The target was a cyclase from Nonomuraea, or possibly one domain of it.

Target sequence: MQRTLIVAKMDAANADAVAALFAKSDASELPHLIGASRRTLFRFHDLYFHLVEAGEDITDGLYKARSTELYKELNTGLSEFISPYDPNWREPKDAMATPFYHWEA

Starting nanobody, numbered sequentially along the chain: QVQLVESGGGLVQAGGSLRLSCAASESLSNIFAMGWFRQAPGPEREFVATIIISDGRAYYRNSVKGRFTISRDNAKNTVYLQMNNMKPEDTAVYYCAAIPRSEVTTRGGFNYWGQGTQVTVSS

The predicted pose of the binder on its target:
Amino acid sequence: MQRTLIVAKMDAANADAVAALFAKSDASELPHLIGASRRTLFRFHDLYFHLVEAGEDITDGLYKARSTELYKELNTGLSEFISPYDPNWREPKDAMATPFYHWEA
Amino acid sequence: QVQLVESGGGLVQAGGSLRLSCAASESLSNIFAMGWFRQAPGPEREFVATIIISDGRAYYRNSVKGRFTISRDNAKNTVYLQMNNMKPEDTAVYYCAAIPRSEVTTRGGFNYWGQGTQVTVSS
């Protein structure tokens, strides 16, 4: 099981709007194109955390999906509410956190 | 467990209008979002519209923007899809779907569906 954690900024008042955009997108084929199995969104103050779980690393699937209309529609909708944490952000991987510890029972 | 019942489907001429209704078995205040999806002959169900119950914000499939309007009536526990300037490509079975507020952070997604109502647009 692979985990991808995306970190960005979001005003807390926009959490419902963002959740609805993902609920719409998750009803389409987009999560299958990316290879995502689970999605959990967290908000903490003005921070946005997006945890994706998958059987494989989703990076290649995400980059391939970027050219699709499904991805463009989601990204355009999210851009109203979600902004980069890192001002030097240029592409999706720039928002991905690096794992540094894992444990399982 | 929320139950959903669609009504208002039928036959309409191209350019005409039709209003679909979706009655929920519980208060809309217990629902995060409701939406409409449709399935034409062919393999896939497609998104049409969704509304966030708390604030009325709506999202639409691009091909229906300006023609379709989703709205809610909290007193009747009902969501509507007003379909104007209808085209033959709008012909489909229309499904209402819902996300209970209690499930947004647990199960998530649109997991509660109505039985569907047929909409046919004649040319």

All structures and rankings here come from computation, and none reflects a measured affinity.

The first mutant changed F to A at position 32 in CDR1 and F to I at position 110 in CDR3. It ranked far worse than its parent, the starting nanobody. F32 had rested against target residues D16, A19 and A20, and F110 against the target's A23. With both rings gone, no reliable complex was predicted, perhaps because smaller side chains could not cover these helical alanines.

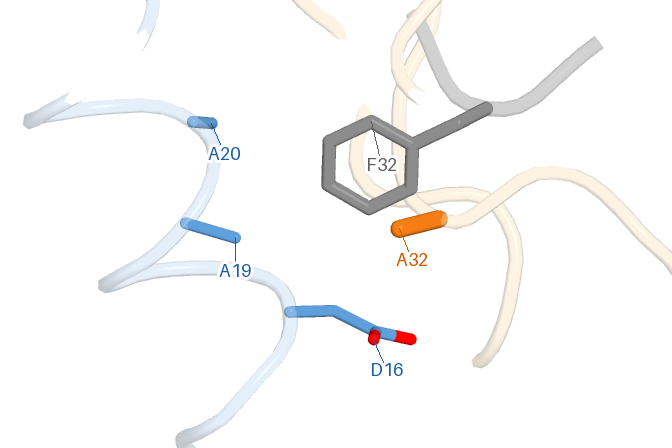
F to A at position 32 beside target D16, A19 and A20, with the old side chain gray, the new one orange and target residues blue. Here and below, any dashes link polar atoms that lie close in one sampled model; only those that persist from model to model count as bonds in the text.

Changing F to Y at position 32 and Y to V at position 59 also ranked far worse. In CDR2, Y59 had hydrogen-bonded to the backbone of target A17 and lain against A20 and L21. Valine offers neither that reach nor a hydroxyl, but the mutant could not be placed with confidence and either mutation might have been responsible.

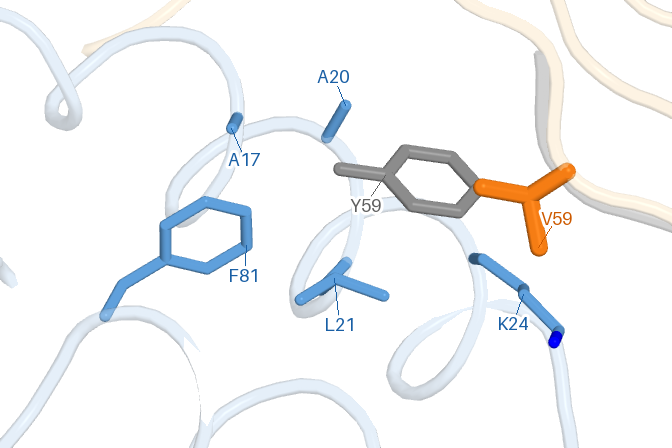
Y to V at position 59, overlaid on the parent's pose, with target A17, A20, L21, K24 and F81.

A mutant with F to S at position 32 and R to Y at position 101 ranked far worse. R101 had only grazed the target's D16, whereas F32 had covered a nonpolar patch that small, polar serine would probably leave bare. No dependable pose emerged to test that reading.

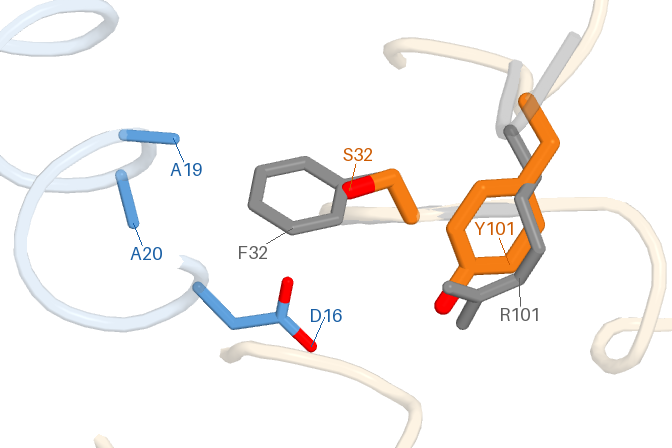
F to S at position 32 and R to Y at position 101, overlaid on the parent's pose, near target D16, A19 and A20.

F to H at position 32 with I to T at position 52 gave a far worse ranking and an uncertain pose. The binder's I52 had met target D16, A17 and A20, sharing part of the surface under F32. Both replacements were more polar, which may have suited those alanine methyl groups poorly.

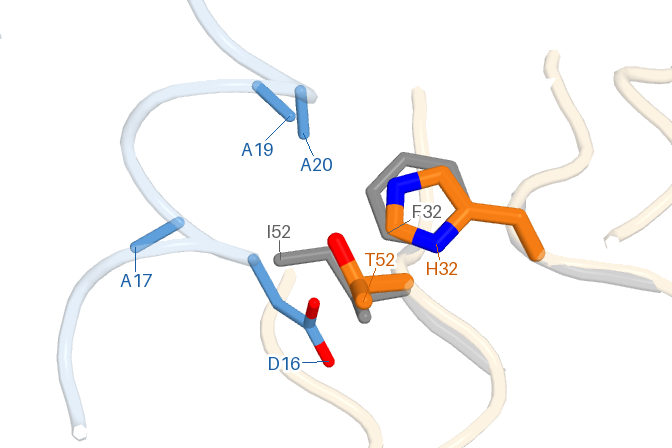
F to H at position 32 and I to T at position 52, overlaid on the parent's pose, with target D16, A17, A19 and A20.

On its own, I to R at position 99 ranked far worse, and the model no longer settled on a complex. I99 had merely brushed the target's A23, so lost contact explained little. A long, charged side chain may have been hard to accommodate there, or may have disturbed CDR3.

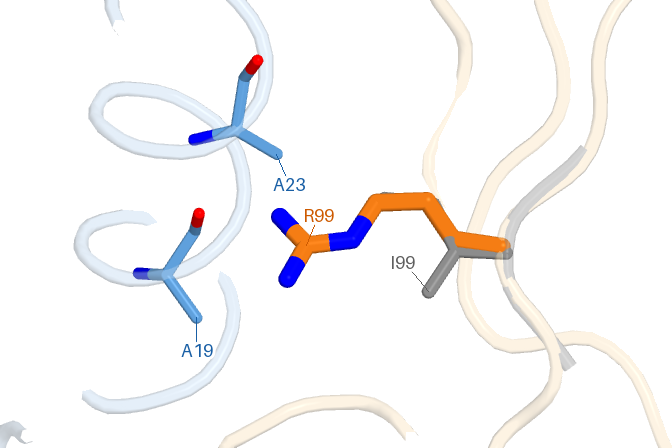
I to R at position 99, overlaid on the parent's pose, near target A19 and A23.

Pairing R to I at position 57 with Y to L at position 59 left the ranking about the same. R57 had touched target A17 and F81, but I57 found no lasting partner. L59 kept the contacts with A20 and L21 without tyrosine's hydrogen bond. Elsewhere, binder E44 came against target E29, and F32 lost touch with A20. Neither the arginine nor the hydrogen bond appeared essential, and the parent was retained.

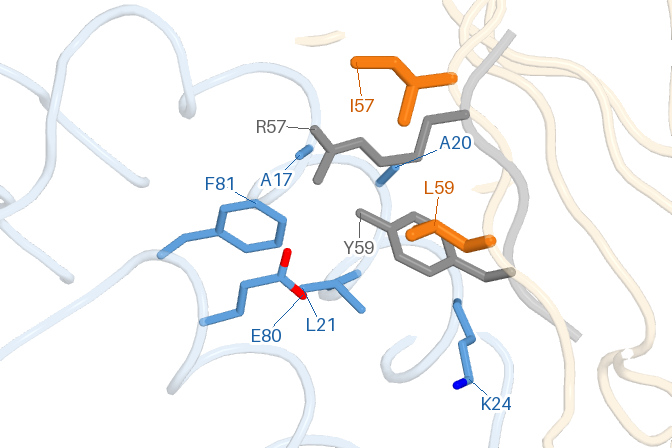
Y to L at position 59 and R to I at position 57, with target A17, A20, L21, K24, E80 and F81.

With F to K at position 32 and R to M at position 57, the nanobody ranked far worse. Lysine could in principle have paired with the target's D16, yet no convincing complex formed in the model. Since R57 had just proved replaceable, suspicion fell mainly on the missing ring.

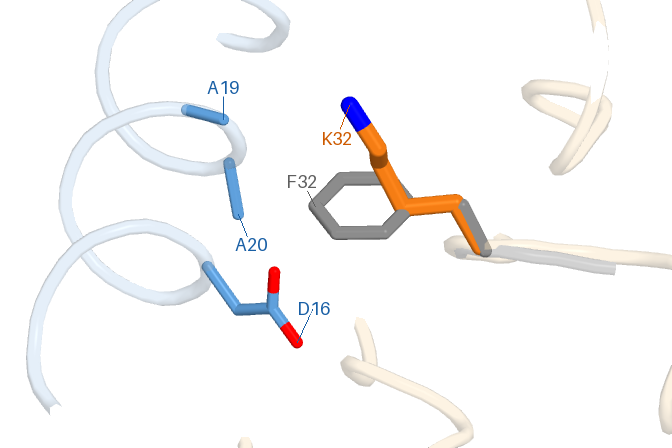
F to K at position 32, overlaid on the parent's pose, with target D16, A19 and A20.

The combination of Y to S at position 59 and F to Y at position 110 ranked better and became the parent. S59 gave up tyrosine's contacts with target A17, A20 and L21 and hydrogen-bonded to K24 instead, while Y110 stayed against A23. Binder E44 gained contact with target E29, and R57 left target F81. The new hydrogen bond may have helped, but neither mutation could be credited separately.

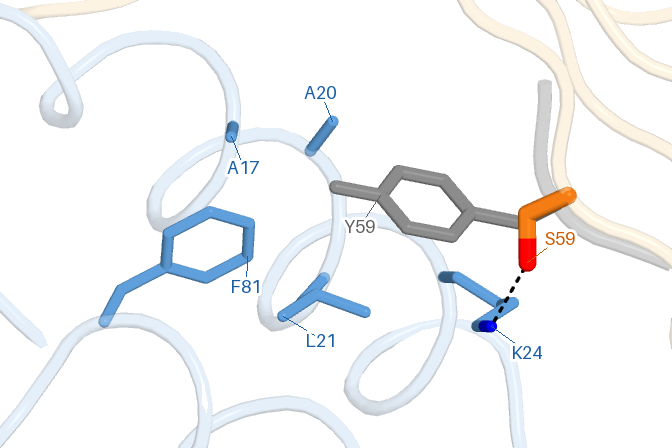
Y to S at position 59, with target A17, A20, L21, K24 and F81.

A to V at position 33, made alongside Y to F at position 110, ranked far worse. Neither residue at 33 held a steady contact, and F110 still met the target's A23, but the pose shifted and binder E44 parted from target E29. The local contacts did not account for so large a drop.

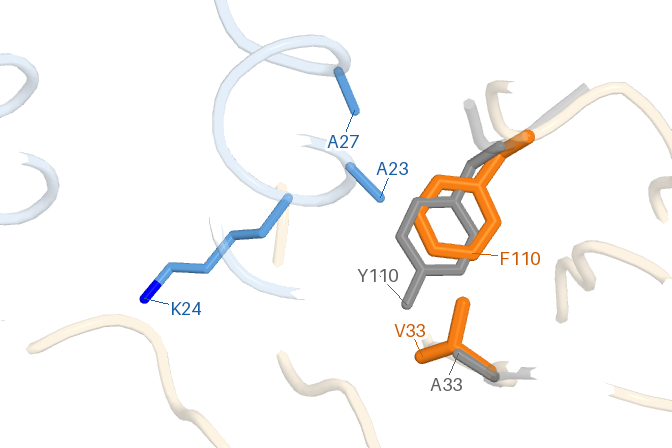
Y to F at position 110 and A to V at position 33, with target A23, K24 and A27.

The mutant carrying F to N at position 32 and I to M at position 52 ranked far worse and had no trustworthy pose. Both original residues had leaned on the target's A20. A polar amide and a flexible, unbranched chain were plausibly a poorer cover for it.

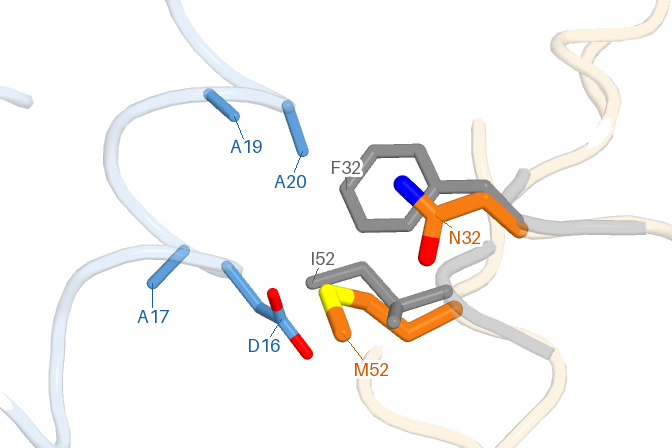
F to N at position 32 and I to M at position 52, overlaid on the parent's pose, with target D16, A17, A19 and A20.

F to R at position 32, made alone, ranked far worse. The parent's ring had spanned target D16, A19 and A20, and with arginine the nanobody's placement became uncertain. This isolated position 32 and suggested that a charge complementary to D16 was no substitute for a flat, nonpolar face.

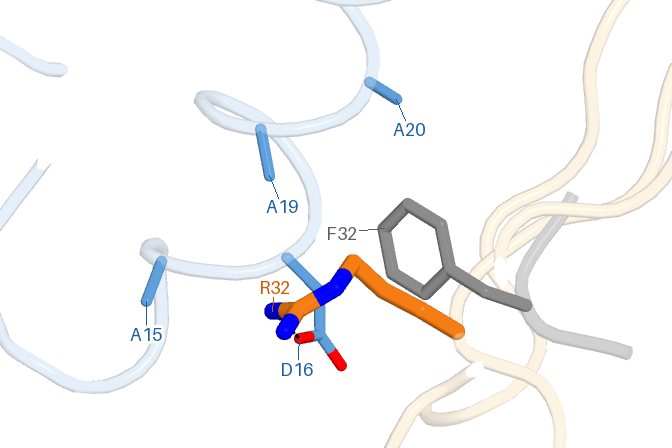
F to R at position 32, with target A15, D16, A19 and A20.

Adding S to K at position 54 to F to R at position 32 again ranked far worse than the parent. This time R32 made a salt bridge with target D16, but no longer covered A19 and A20. K54, like the serine, only skimmed D16. Binder I52 moved from A20 to D16, I99 closed on A20 and A23, and the S59–K24 hydrogen bond and E44–E29 contact disappeared. The salt bridge apparently could not repay these losses.

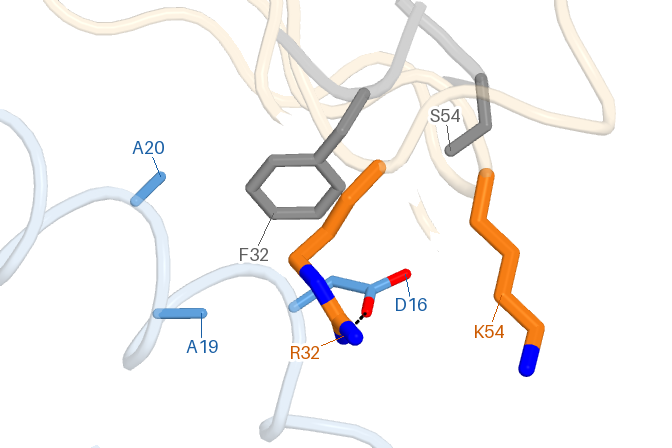
F to R at position 32 and S to K at position 54, with target D16, A19 and A20.

A far worse ranking followed I to F at position 99 with Y to I at position 110. Both positions had been near the target's A23, with Y110 making the firmer contact. Moving the ring from one to the other may have crowded 99 or left A23 uncovered, though the pose was too doubtful to tell.

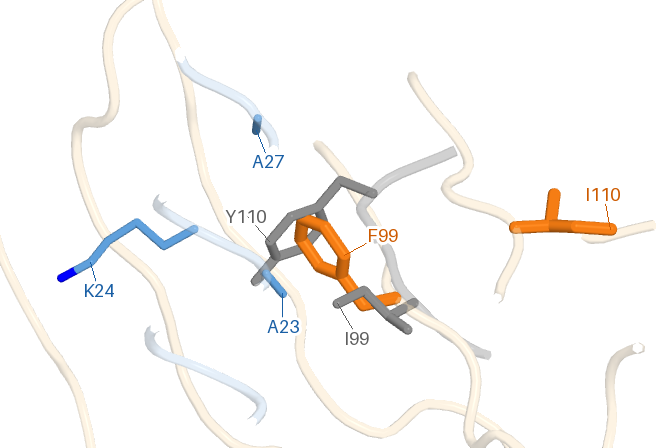
Y to I at position 110 and I to F at position 99, overlaid on the parent's pose, with target A23, K24 and A27.

S to D at position 59 together with G to Q at position 109 ranked worse. The hydrogen bond to target K24 became a salt bridge, Q109 extended glycine's faint contact with A23 to D26 and A27, and binder R57 regained target F81. These gains did not explain the decline. Desolvating the aspartate or losing glycine's backbone freedom might have outweighed them.

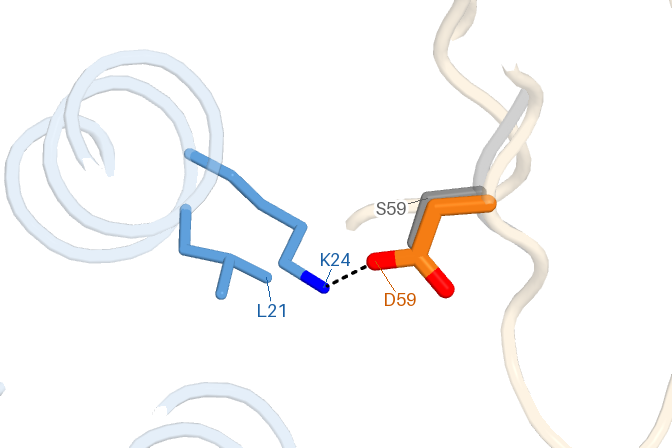
S to D at position 59, with target L21 and K24.

A mutant with A to V at position 33 and I to L at position 99 ranked better and was carried forward. V33 just reached the target's A20, where alanine had made no steady contact, and L99 brushed A23 as isoleucine had. A subtly closer nonpolar fit was a possible cause. Valine's appearance here also suggested that the earlier drop with V33 had involved the loss of Y110, although no mutant separated these effects.

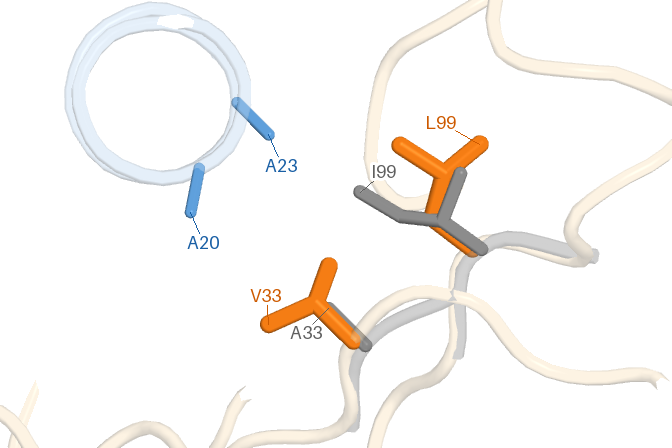
I to L at position 99 and A to V at position 33, with target A20 and A23.

I to A at position 52 plus Y to G at position 110 ranked far worse, with no credible complex. The pair stripped away side chains that had covered target A20 and A23, probably leaving too little surface to hold the helix.

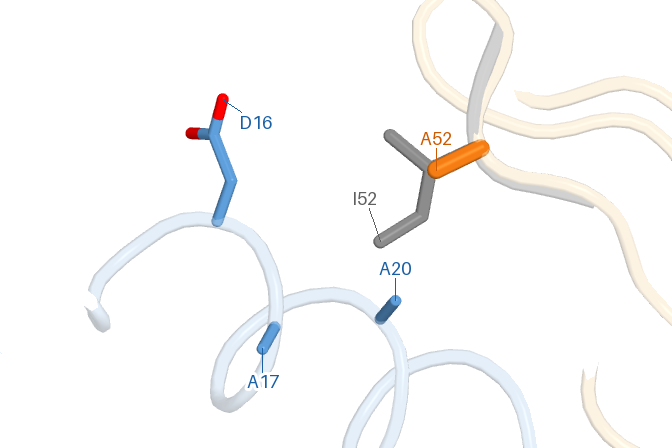
I to A at position 52, overlaid on the parent's pose, with target D16, A17 and A20.

Changing V to L at position 33 and R to N at position 101 likewise ranked far worse and left the pose unresolved. The parent's residues had only light contacts, V33 with target A20 and R101 with target D16. Leucine may have been too large, or a nearby positive charge may have mattered.

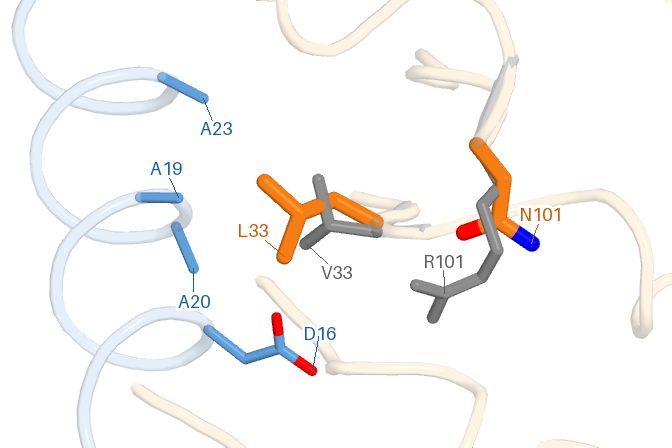
V to L at position 33 and R to N at position 101, overlaid on the parent's pose, with target D16, A19, A20 and A23.

The single mutation S to W at position 59 ranked better, giving a new parent. Tryptophan surrendered the hydrogen bond to target K24 and spread across A17, L21 and F81. Other binder residues also engaged, V33 with target A20, I52 with D16 and Y110 with K24. The broad indole seemed to fill a hydrophobic patch that serine had left open.

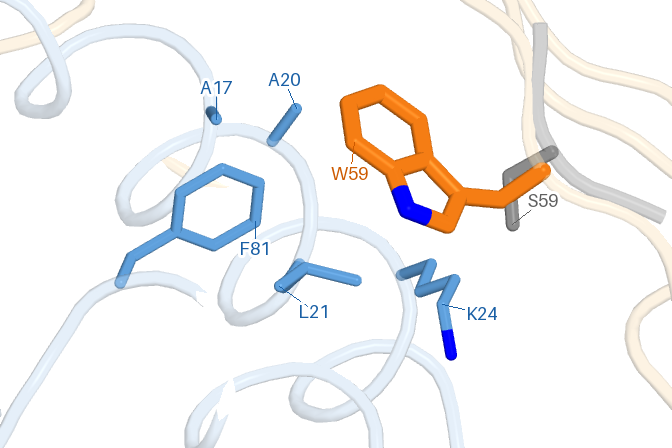
S to W at position 59, with target A17, A20, L21, K24 and F81.

F to Y at position 32, now without a partner mutation, ranked worse. Y32 preserved the ring's contacts with target D16, A19 and A20 and added hydrogen bonds to the backbone of D16 and A20, so lost contacts were not the explanation. Helical backbone groups are usually already paired, and burying a hydroxyl against them may have cost more than it returned.

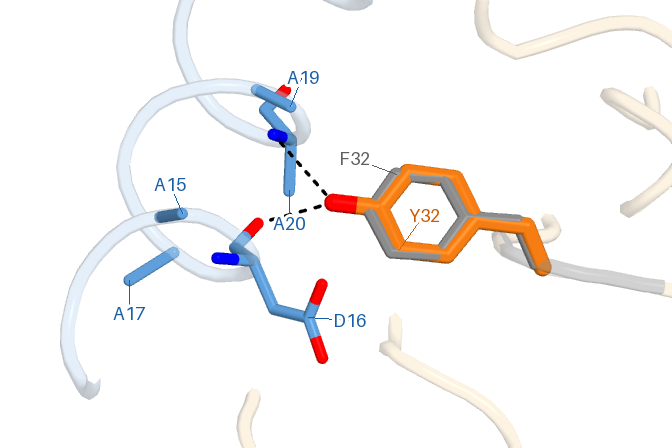
F to Y at position 32, with target A15, D16, A17, A19 and A20.

The best design was therefore the W59 mutant, which had a confidently predicted interface and ranked far better than the start. It carried A to V at position 33, Y to W at position 59, I to L at position 99 and F to Y at position 110.

Final nanobody: QVQLVESGGGLVQAGGSLRLSCAASESLSNIFVMGWFRQAPGPEREFVATIIISDGRAWYRNSVKGRFTISRDNAKNTVYLQMNNMKPEDTAVYYCAALPRSEVTTRGGYNYWGQGTQVTVSS

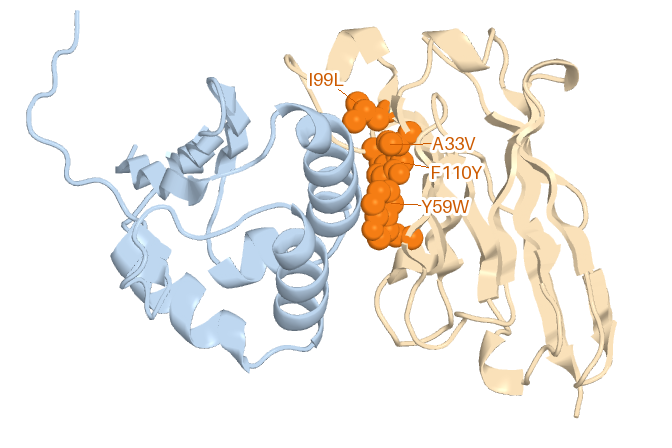
The final complex, with the target pale blue, the binder pale orange and side chains that differ from the start as orange spheres.

The predictions favored a binder that covered the target's alanine-rich helical surface with well-fitted nonpolar side chains. Position 32 called for phenylalanine over target D16, A19 and A20, since every mutant that replaced it ranked lower. Position 59 tolerated several residues, but the best design had tryptophan against target A17, L21 and F81. At position 110 the predictions favored an aromatic ring, probably tyrosine, against target A23 and K24. Binder I52, V33 and L99 supplied aliphatic support, although their individual contributions remained uncertain. Framework residues F37 and F47, never varied, lay against target A27 and K24, and binder E44 sat against target E29 despite their like charges.

The predictions disfavored arginine at 32 or 99, and combinations that shrank 52 or removed the ring at 110. Mutants with new salt bridges to target D16 or K24 ranked lower, so the modelled preference was for close nonpolar coverage over added charge pairing.